Engineer: What surface does the binder cover on this target, a MarR family transcriptional regulator from Micrococcales?

Analyst: A mostly helical patch, where small nonpolar side chains and a short loop lie beside several arginines. The binder, a 70-residue minibinder, meets it with its second and third helices. Every structure and outcome here is predicted rather than measured.

Engineer: The target sequence is: MNTNAAASSETPAPQGDVSTRGVRARAYFEALVRHETDVWNSVEKRMRGEGILSLARLEVLRIVDVAPTGARVQDVATGVGTSIAAASRLLDRLASDGLLERAPDPDDRRSVRSTLSPQGRDALALADERFGRALDEVLTEADDEAISKGLAALERLQASVETGR

The starting binder is: SIEELFEEMEAIVLKEAKSPEEAEEMLFELMDKVLEEAEESGASSEEQDRIFMIPARTIRKAMAKWRSNN

A model of the two together, with the target as the first chain:
């Protein structure tokens, strides 16, 4: 519940349009999807380089890194938003490249948990640094105020989505 | 391009799927088939990684559009 919606019959739309909350929410969602897609594609181009993890690998290794006892394939599939089969294929390639270590799940020996190898941790740290640099380059024309206000707005809207937790 | 291919696949799913579960299943099956074919045809690890991320992001976007229309 965000605070002042009921207190202001005049929306921030100064044009005198009869805009509904639903129309504005749709426009916001579509803009968010477009912005995220454009930023992702631009960062991906800047991440290309010898020894730098692809964005796919970076995202998977981040999910593995934050799993305290190692990640199952389901954790990766859910975190990425992909199928179990696709997640399994990428995990296999990461392990084959020496970036992951695998062990039986102590709570379910039919399952496997992946953790970062030392090489995987080093690769993650390097890719993380390059990602930050690439993102700065992509957003170099945006002023700091725009970034800060956008982040604050997104955090408030995200909290609204999470109220039922 | 691969992005264009997945946009075309998304359009087909939005037109043909009759439930959100069916839409998601159709997208995952198409993604899995594309990845399998890329692997079998000898696509580089970098190309397979790129394909991996496009379907996942496309599925998230397609499901949002499907729900908005239904």
């Amino acid at each position: 519940m965000n605070t002042n919606a009921a207190a202001s019959s005049e929306t921030p739309a100064p044009q005198g349009d009869v805009s509904t909350r639903g129309v504005r929410a749709r426009a916001y969602f579509e803009a968010l999807v477009r912005h995220e897609t454009d930023v992702w594609n631009s960062v991906e181009k800047r991440m290309r380089g010898e020894g730098i993890l692809s964005l796919a690998r970076l995202e998977v290794l981040r999910i593995v890194d934050v799993a305290p006892t190692g990640a199952r394939v389901q954790d990766v599939a859910t975190g990425v938003g992909t199928s179990i089969a696709a997640a399994s294929r990428l995990l296999d390639r990461l392990a084959s490249d020496g970036l992951l270590e695998r062990a039986p799940d102590p709570d379910d020996r039919r399952s496997v948990r992946s953790t970062l190898s030392p090489q995987g941790r080093d690769a993650l740290a390097l890719a993380d640094e390059r990602f930050g640099r690439a993102l700065d380059e992509v957003l170099t024309e945006a002023d700091d105020e725009a970034i800060s206000k956008g982040l604050a707005a997104l955090e408030r809207l995200q909290a609204s989505v999470e109220t039922g937790r | 391009s691969i992005e264009e291919l997945f946009e075309e696949m998304e359009a087909i799913v939005l037109k043909e799927a009759k439930s959100p579960e069916e839409a998601e299943e159709m997208l995952f099956e198409l993604m899995d088939k594309v990845l399998e074919e890329a692997e079998e045809s000898g696509a580089s690890s970098e190309e397979q990684d790129r394909i991996f991320m496009i379907p996942a992001r496309t599925i998230r976007k397609a499901m949002a559009k499907w729900r908005s229309n239904n």

How does the binder mutation L14I fare?

Analyst: L14, in the first helix, has no lasting contact with the target. The calculation is indifferent to the swap. Isoleucine makes no contact either, and the starting design remains the current lead.

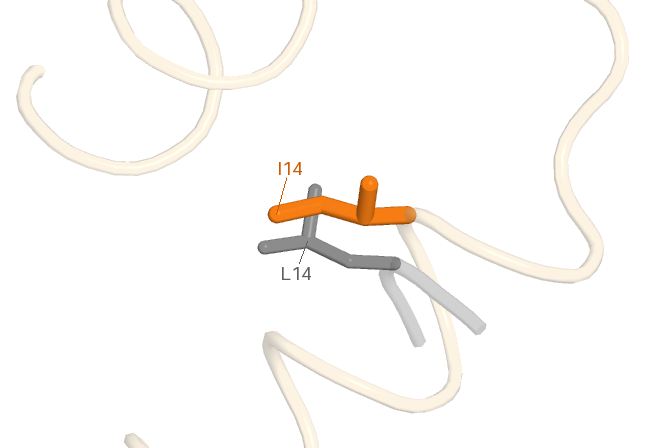
L14I, with no target residue near enough to draw; close-ups show old side chains in gray, new ones in orange and target residues in blue. Throughout, dashed lines are the polar contacts of just the one model drawn; the text counts only contacts that most of the models share.

Engineer: What about S45D, in the third helix?

Analyst: S45 hydrogen-bonds to target R57 and R93. This candidate is favored by the calculation and becomes the current lead. Aspartate forms salt bridges with both arginines, which probably outweighs having the target's negative D97 nearby. Elsewhere, binder E46 pairs with target R48, and binder R60 settles against target V33.

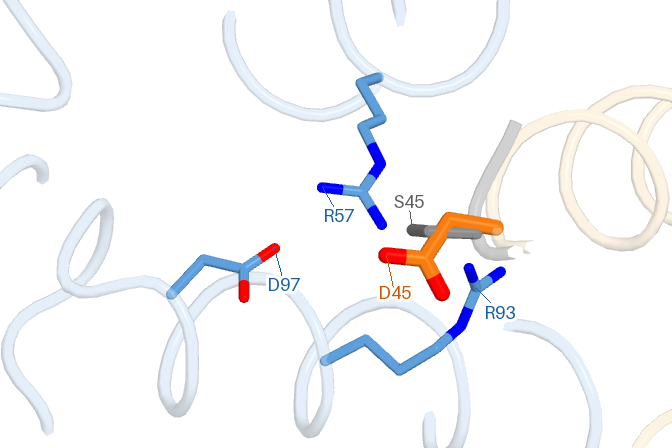
S45D with target R57, R93 and D97.

Engineer: And L35T, in the second helix?

Analyst: L35 rests against target A86. The calculation disfavors the change. Threonine touches target R89 instead, and binder R60 leaves target V33. A shorter, more polar side chain probably covers the small alanine less well.

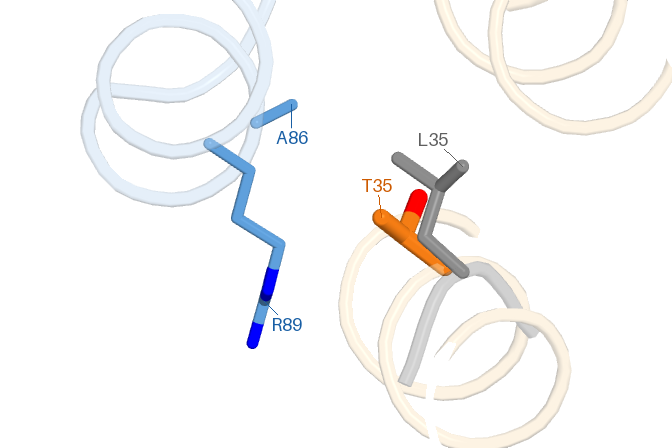
L35T with target A86 and R89.

Engineer: What does S68A do, near the binder's end?

Analyst: S68 lies against target R26. The result is about level, so the current lead keeps serine. Alanine retains the contact and adds a backbone hydrogen bond to R26, while binder E46 loses its salt bridge to target R48.

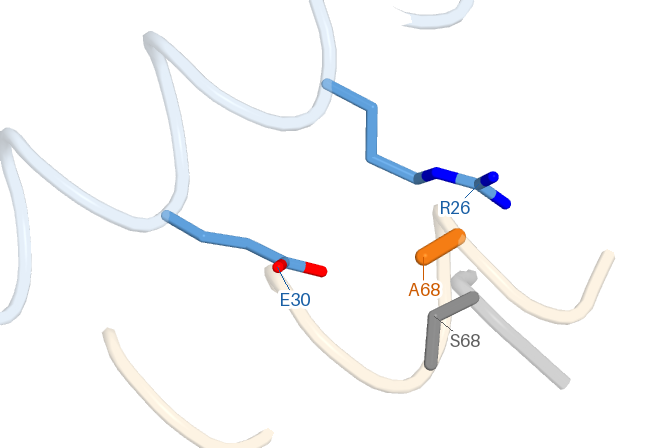
S68A with target R26 and E30.

Engineer: Suppose the binder takes D49E/R57W together.

Analyst: D49 hydrogen-bonds to target S54, touches target A56 and forms salt bridges with target R57 and R93. The binder's own R57 lies on target W40 and hydrogen-bonds to N41. The pair is disfavored by the calculation. Glutamate keeps S54 and target R57 but loses the R93 bridge, while tryptophan sits on target T37. Binder D45 also loses its bridge to target R57. A thinner charge network may be the cause, but neither mutation can be singled out.

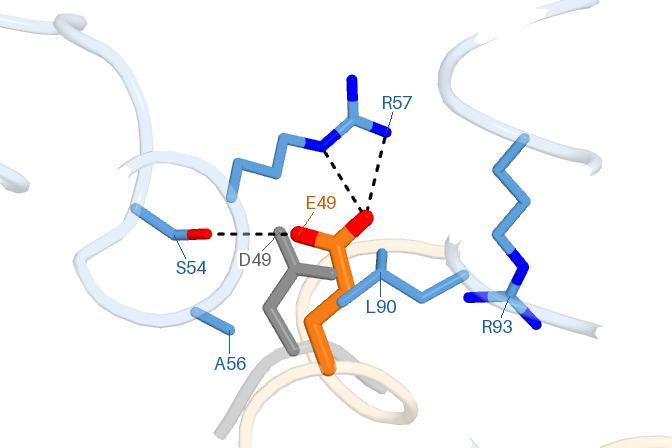
D49E with target S54, A56, R57, L90 and R93.

Engineer: How about two aromatics, D45Y/Q48F?

Analyst: D45 pairs with target R57 and R93, and Q48 leans on that same R93. The calculation disfavors this candidate. Both rings contact R93, and phenylalanine also reaches target R89. Binder E39 gains a bridge to R93, but those from D45 are gone and D49 loses its own to R93. Rings can stack on arginine, yet here that seems a poor exchange for charge pairing.

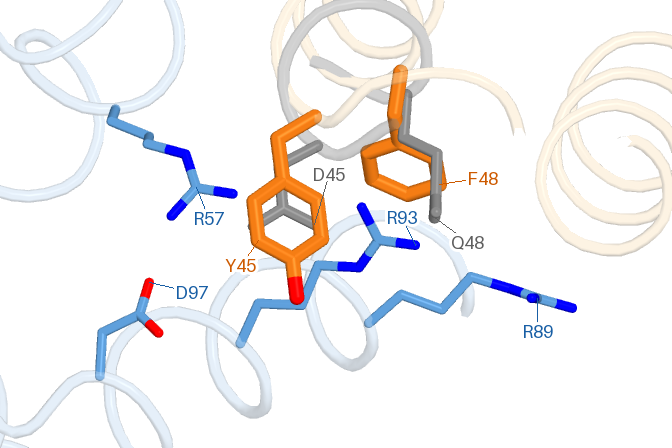
D45Y/Q48F with target R57, R89, R93 and D97.

Engineer: What happens with F52L/R60F?

Analyst: F52 nestles among target A56, V60, V80, T82, A86, A87 and L90. Binder R60 touches target V33 and pairs with target E36. This candidate is strongly disfavored, and the calculation finds no reliable placement for the binder. Leucine may underfill the pocket, and phenylalanine cannot form a salt bridge, but their effects are inseparable here.

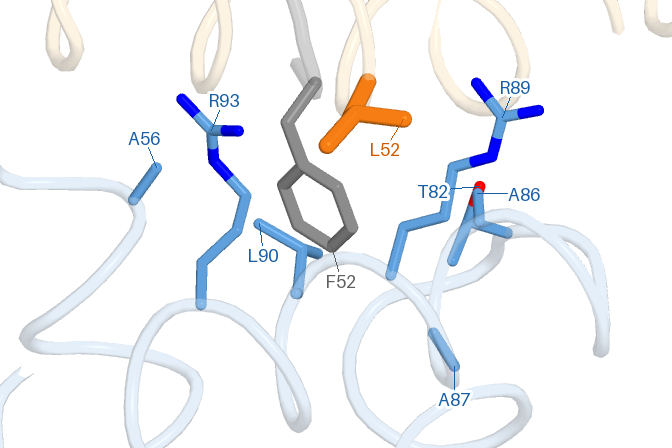
F52L with target A56, T82, A86, A87, R89, L90 and R93.

Engineer: Where does T58I come out?

Analyst: T58, in the third helix, makes no persistent target contact. The mutation is favored by the calculation and joins the current lead. Isoleucine makes none either, and binder R60 loses its contact with target V33, so the interface doesn't explain the gain. Isoleucine may suit the helix or the binder's own packing better.

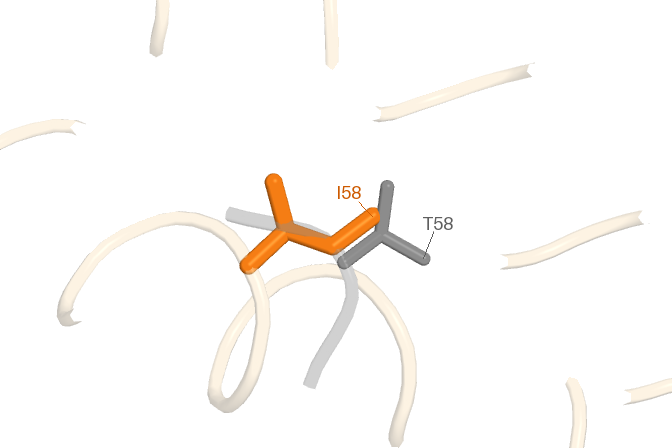
T58I, with no target residue near enough to draw.

Engineer: And L35F?

Analyst: In the current lead, L35 only grazes target A86 and R89. The calculation strongly disfavors phenylalanine and yields no dependable model of the complex. With threonine also doing poorly, the position may need a nonpolar side chain of leucine's size and shape.

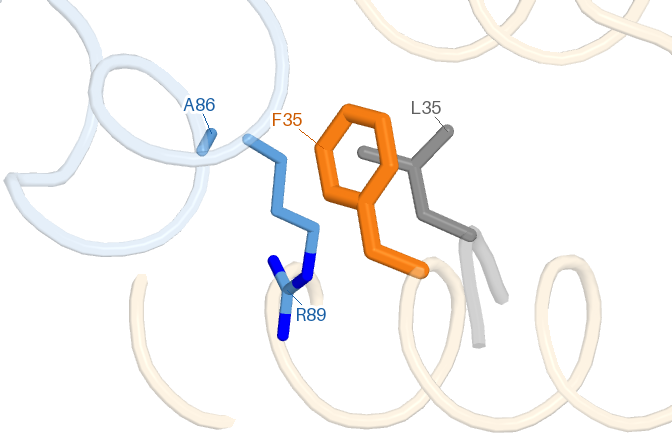
L35F with target A86 and R89.

Engineer: What about A56T in the binder?

Analyst: That alanine just brushes target V80 and G81. Threonine is favored by the calculation and is carried forward. It packs against V80, which binder M53 no longer touches. Binder R60 now forms a salt bridge with target E59 and a hydrogen bond to the V80 backbone. The slightly larger side chain plausibly fills a gap beside the target's loop.

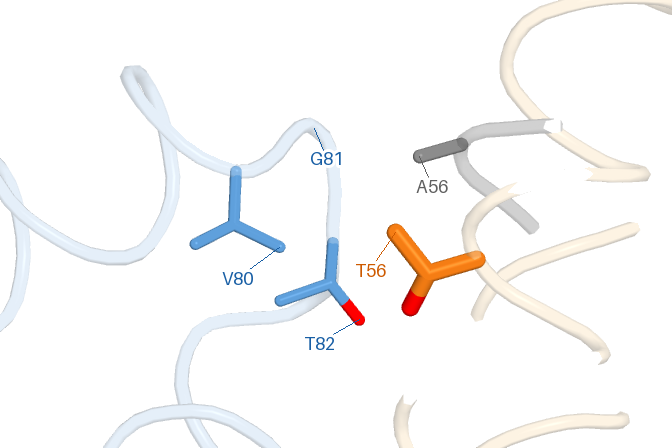
A56T with target V80, G81 and T82.

Engineer: How does L35T/E39I compare?

Analyst: L35 sits on target A86, and E39 forms a salt bridge with target R89. The combination is heavily disfavored by the calculation. Threonine shifts to R89, which isoleucine hardly reaches. A nonpolar contact and a charge pair disappear together, so either could contribute.

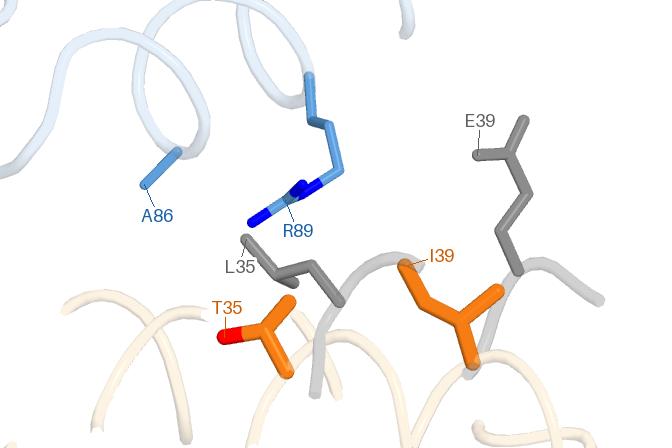
L35T/E39I with target A86 and R89.

Engineer: What does R50Y do?

Analyst: Binder R50 makes only glancing contact with target E44. The calculation disfavors tyrosine by a wide margin. Its contact is just as faint, but binder R57 loses its bridge to target E36, and binder R60 abandons target E59 and V80 for that glutamate. Removing a positive charge near E44 may unsettle this side of the interface, though the local contacts explain little.

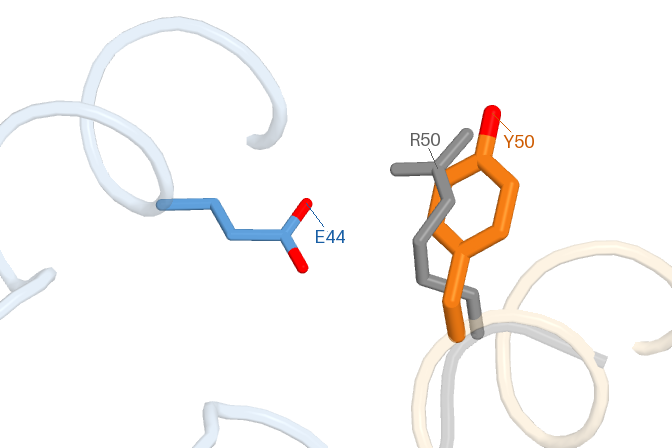
R50Y with target E44.

Engineer: And D49E/F52T?

Analyst: D49 engages target S54, R57 and R93, while F52 contacts target A56, V80, T82, A86 and L90. This candidate is strongly disfavored. Glutamate keeps the hydrogen bond and both salt bridges, but threonine reaches only T82 and A86. The emptied pocket is the likelier cause, although neither mutation is seen alone.

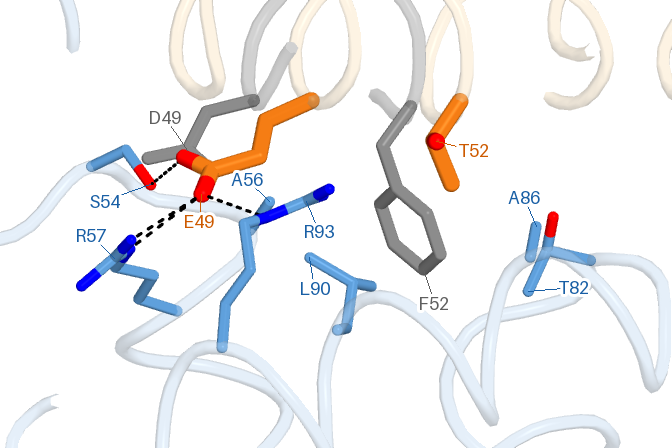
D49E/F52T with target S54, A56, R57, T82, A86, L90 and R93.

Engineer: What comes of I59N?

Analyst: Binder I59 skims target G81. The change is disfavored by the calculation. Asparagine has no stable contact, and neighboring R60 loses its links to target E59 and the V80 backbone. A nonpolar side chain here may help seat the helix against the loop.

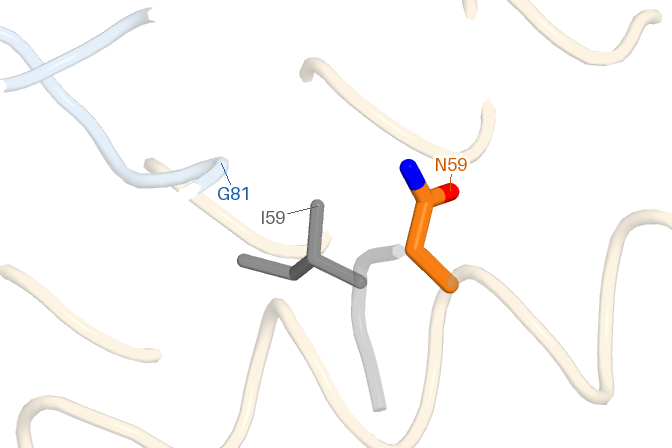
I59N with target G81.

Engineer: How about E36I/F52L?

Analyst: The binder's E36 lightly touches target R89, and F52 occupies the pocket between target A56, V80, T82, A86 and L90. The calculation strongly disfavors the pair and cannot place the binder with confidence. Every candidate replacing F52 has fared much worse, which points to the ring, but each carries a second mutation.

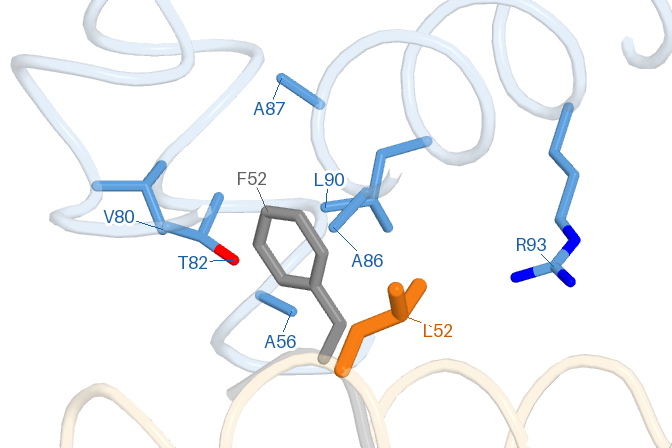
F52L with target A56, V80, T82, A86, A87, L90 and R93.

Engineer: What does S68A do on the current lead?

Analyst: Here S68 has no regular target contact. The calculation shows no clear preference, so serine stays. Alanine also makes no contact. Binder L35 picks up target R89 and binder K65 picks up target F29, without evident benefit.

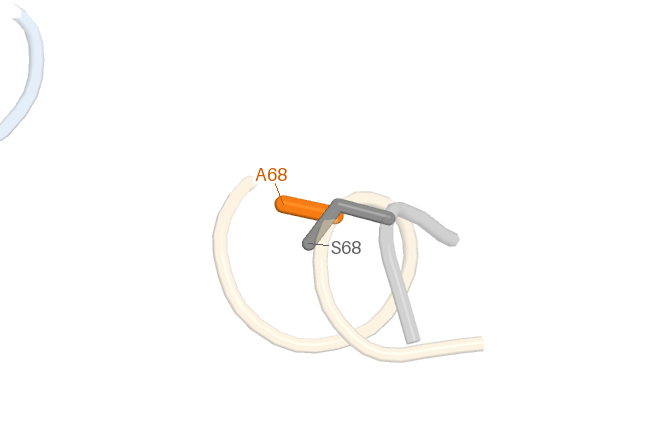
S68A, with no target residue near enough to draw.

Engineer: And L35T alone, in this background?

Analyst: L35 again lies on target A86. The mutation is strongly disfavored by the calculation. Threonine moves to target R89, and binder R60 trades target E59 and V80 for target E36, suggesting a shift across the interface. L35T could therefore account for the L35T/E39I result by itself, leaving the importance of E39 open.

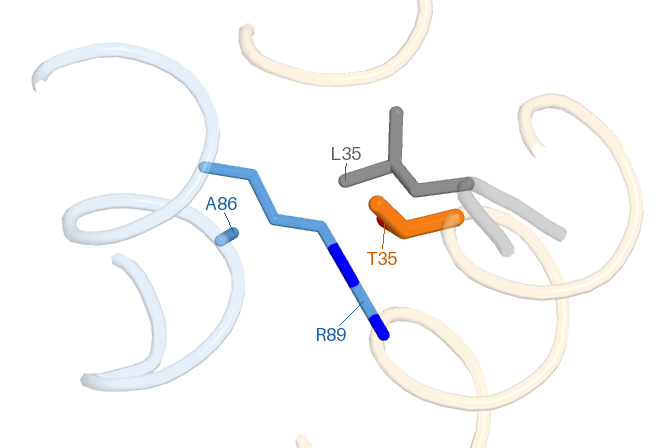
L35T with target A86 and R89.

Engineer: What about D45F?

Analyst: D45 bridges target R57 and R93, with target D97 close by. The calculation disfavors phenylalanine sharply. The ring lies on R93 without either salt bridge, and binder Q48 loses its contact with that arginine. Taken with the serine and tyrosine candidates, this suggests the position benefits from negative charge rather than bulk.

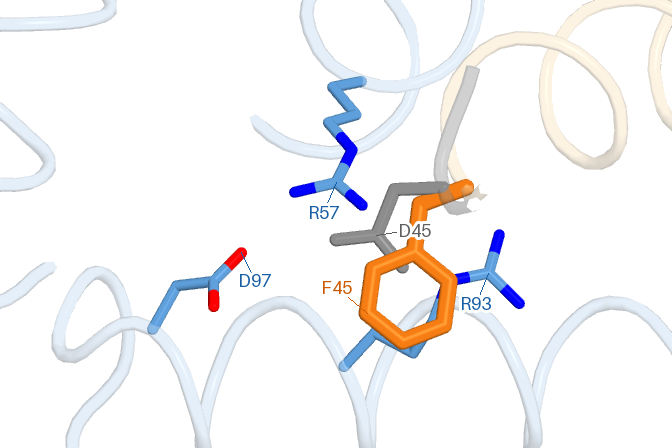
D45F with target R57, R93 and D97.

Engineer: How does E7K/S68A fare?

Analyst: Neither E7, in the first helix, nor S68 holds a contact with the target. Together the mutations are favored by the calculation, and both are kept. The new side chains make no lasting contact either, so the interface offers no explanation. Since S68A alone is neutral in the same background, E7K or the combination seems responsible, perhaps through charge balance on the acidic first helix.

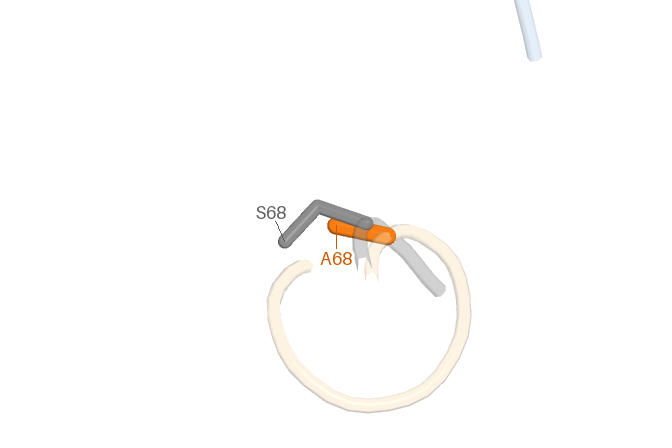
S68A, with no target residue near enough to draw.

Engineer: Which design comes out best overall?

Analyst: The one carrying E7K/S45D/A56T/T58I/S68A. The calculation favors it greatly over the start and models its interface with confidence.

Its sequence is: SIEELFKEMEAIVLKEAKSPEEAEEMLFELMDKVLEEAEESGASDEEQDRIFMIPTRIIRKAMAKWRANN

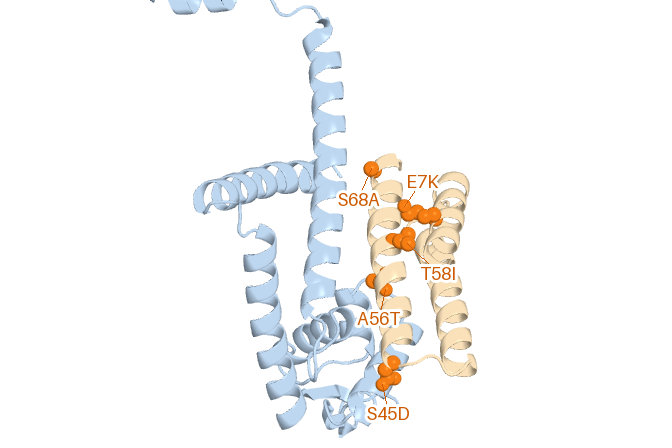
The final complex, with the target in pale blue, the binder in pale orange and side chains that differ from the start as orange spheres.

Engineer: So what does this target want from a binder?

Analyst: The predictions favor a nonpolar center bordered by matched charges. Binder F52 fills the pocket formed by target A56, V80, T82, A86 and L90, with leucine at binder position 35 covering A86 and threonine at 56 meeting V80. Aspartates at binder positions 45 and 49 pair with target R57 and R93. On the other side, binder R57 and K61 pair with target E36, and binder R60 with target E59.

Binder F28 and D32 at the target's loop, M53 on target W40 and E39 at target R89 complete the modelled interface, though none is varied alone. Away from the contacts, I58 is favored, as is K7 together with A68.

The predictions argue against aromatics at binder position 45, threonine or phenylalanine at 35, tyrosine in place of R50 and asparagine in place of I59, even though those last two residues hardly touch the target. Shrinking F52 also looks costly, with the caveat that the evidence comes only from paired mutations.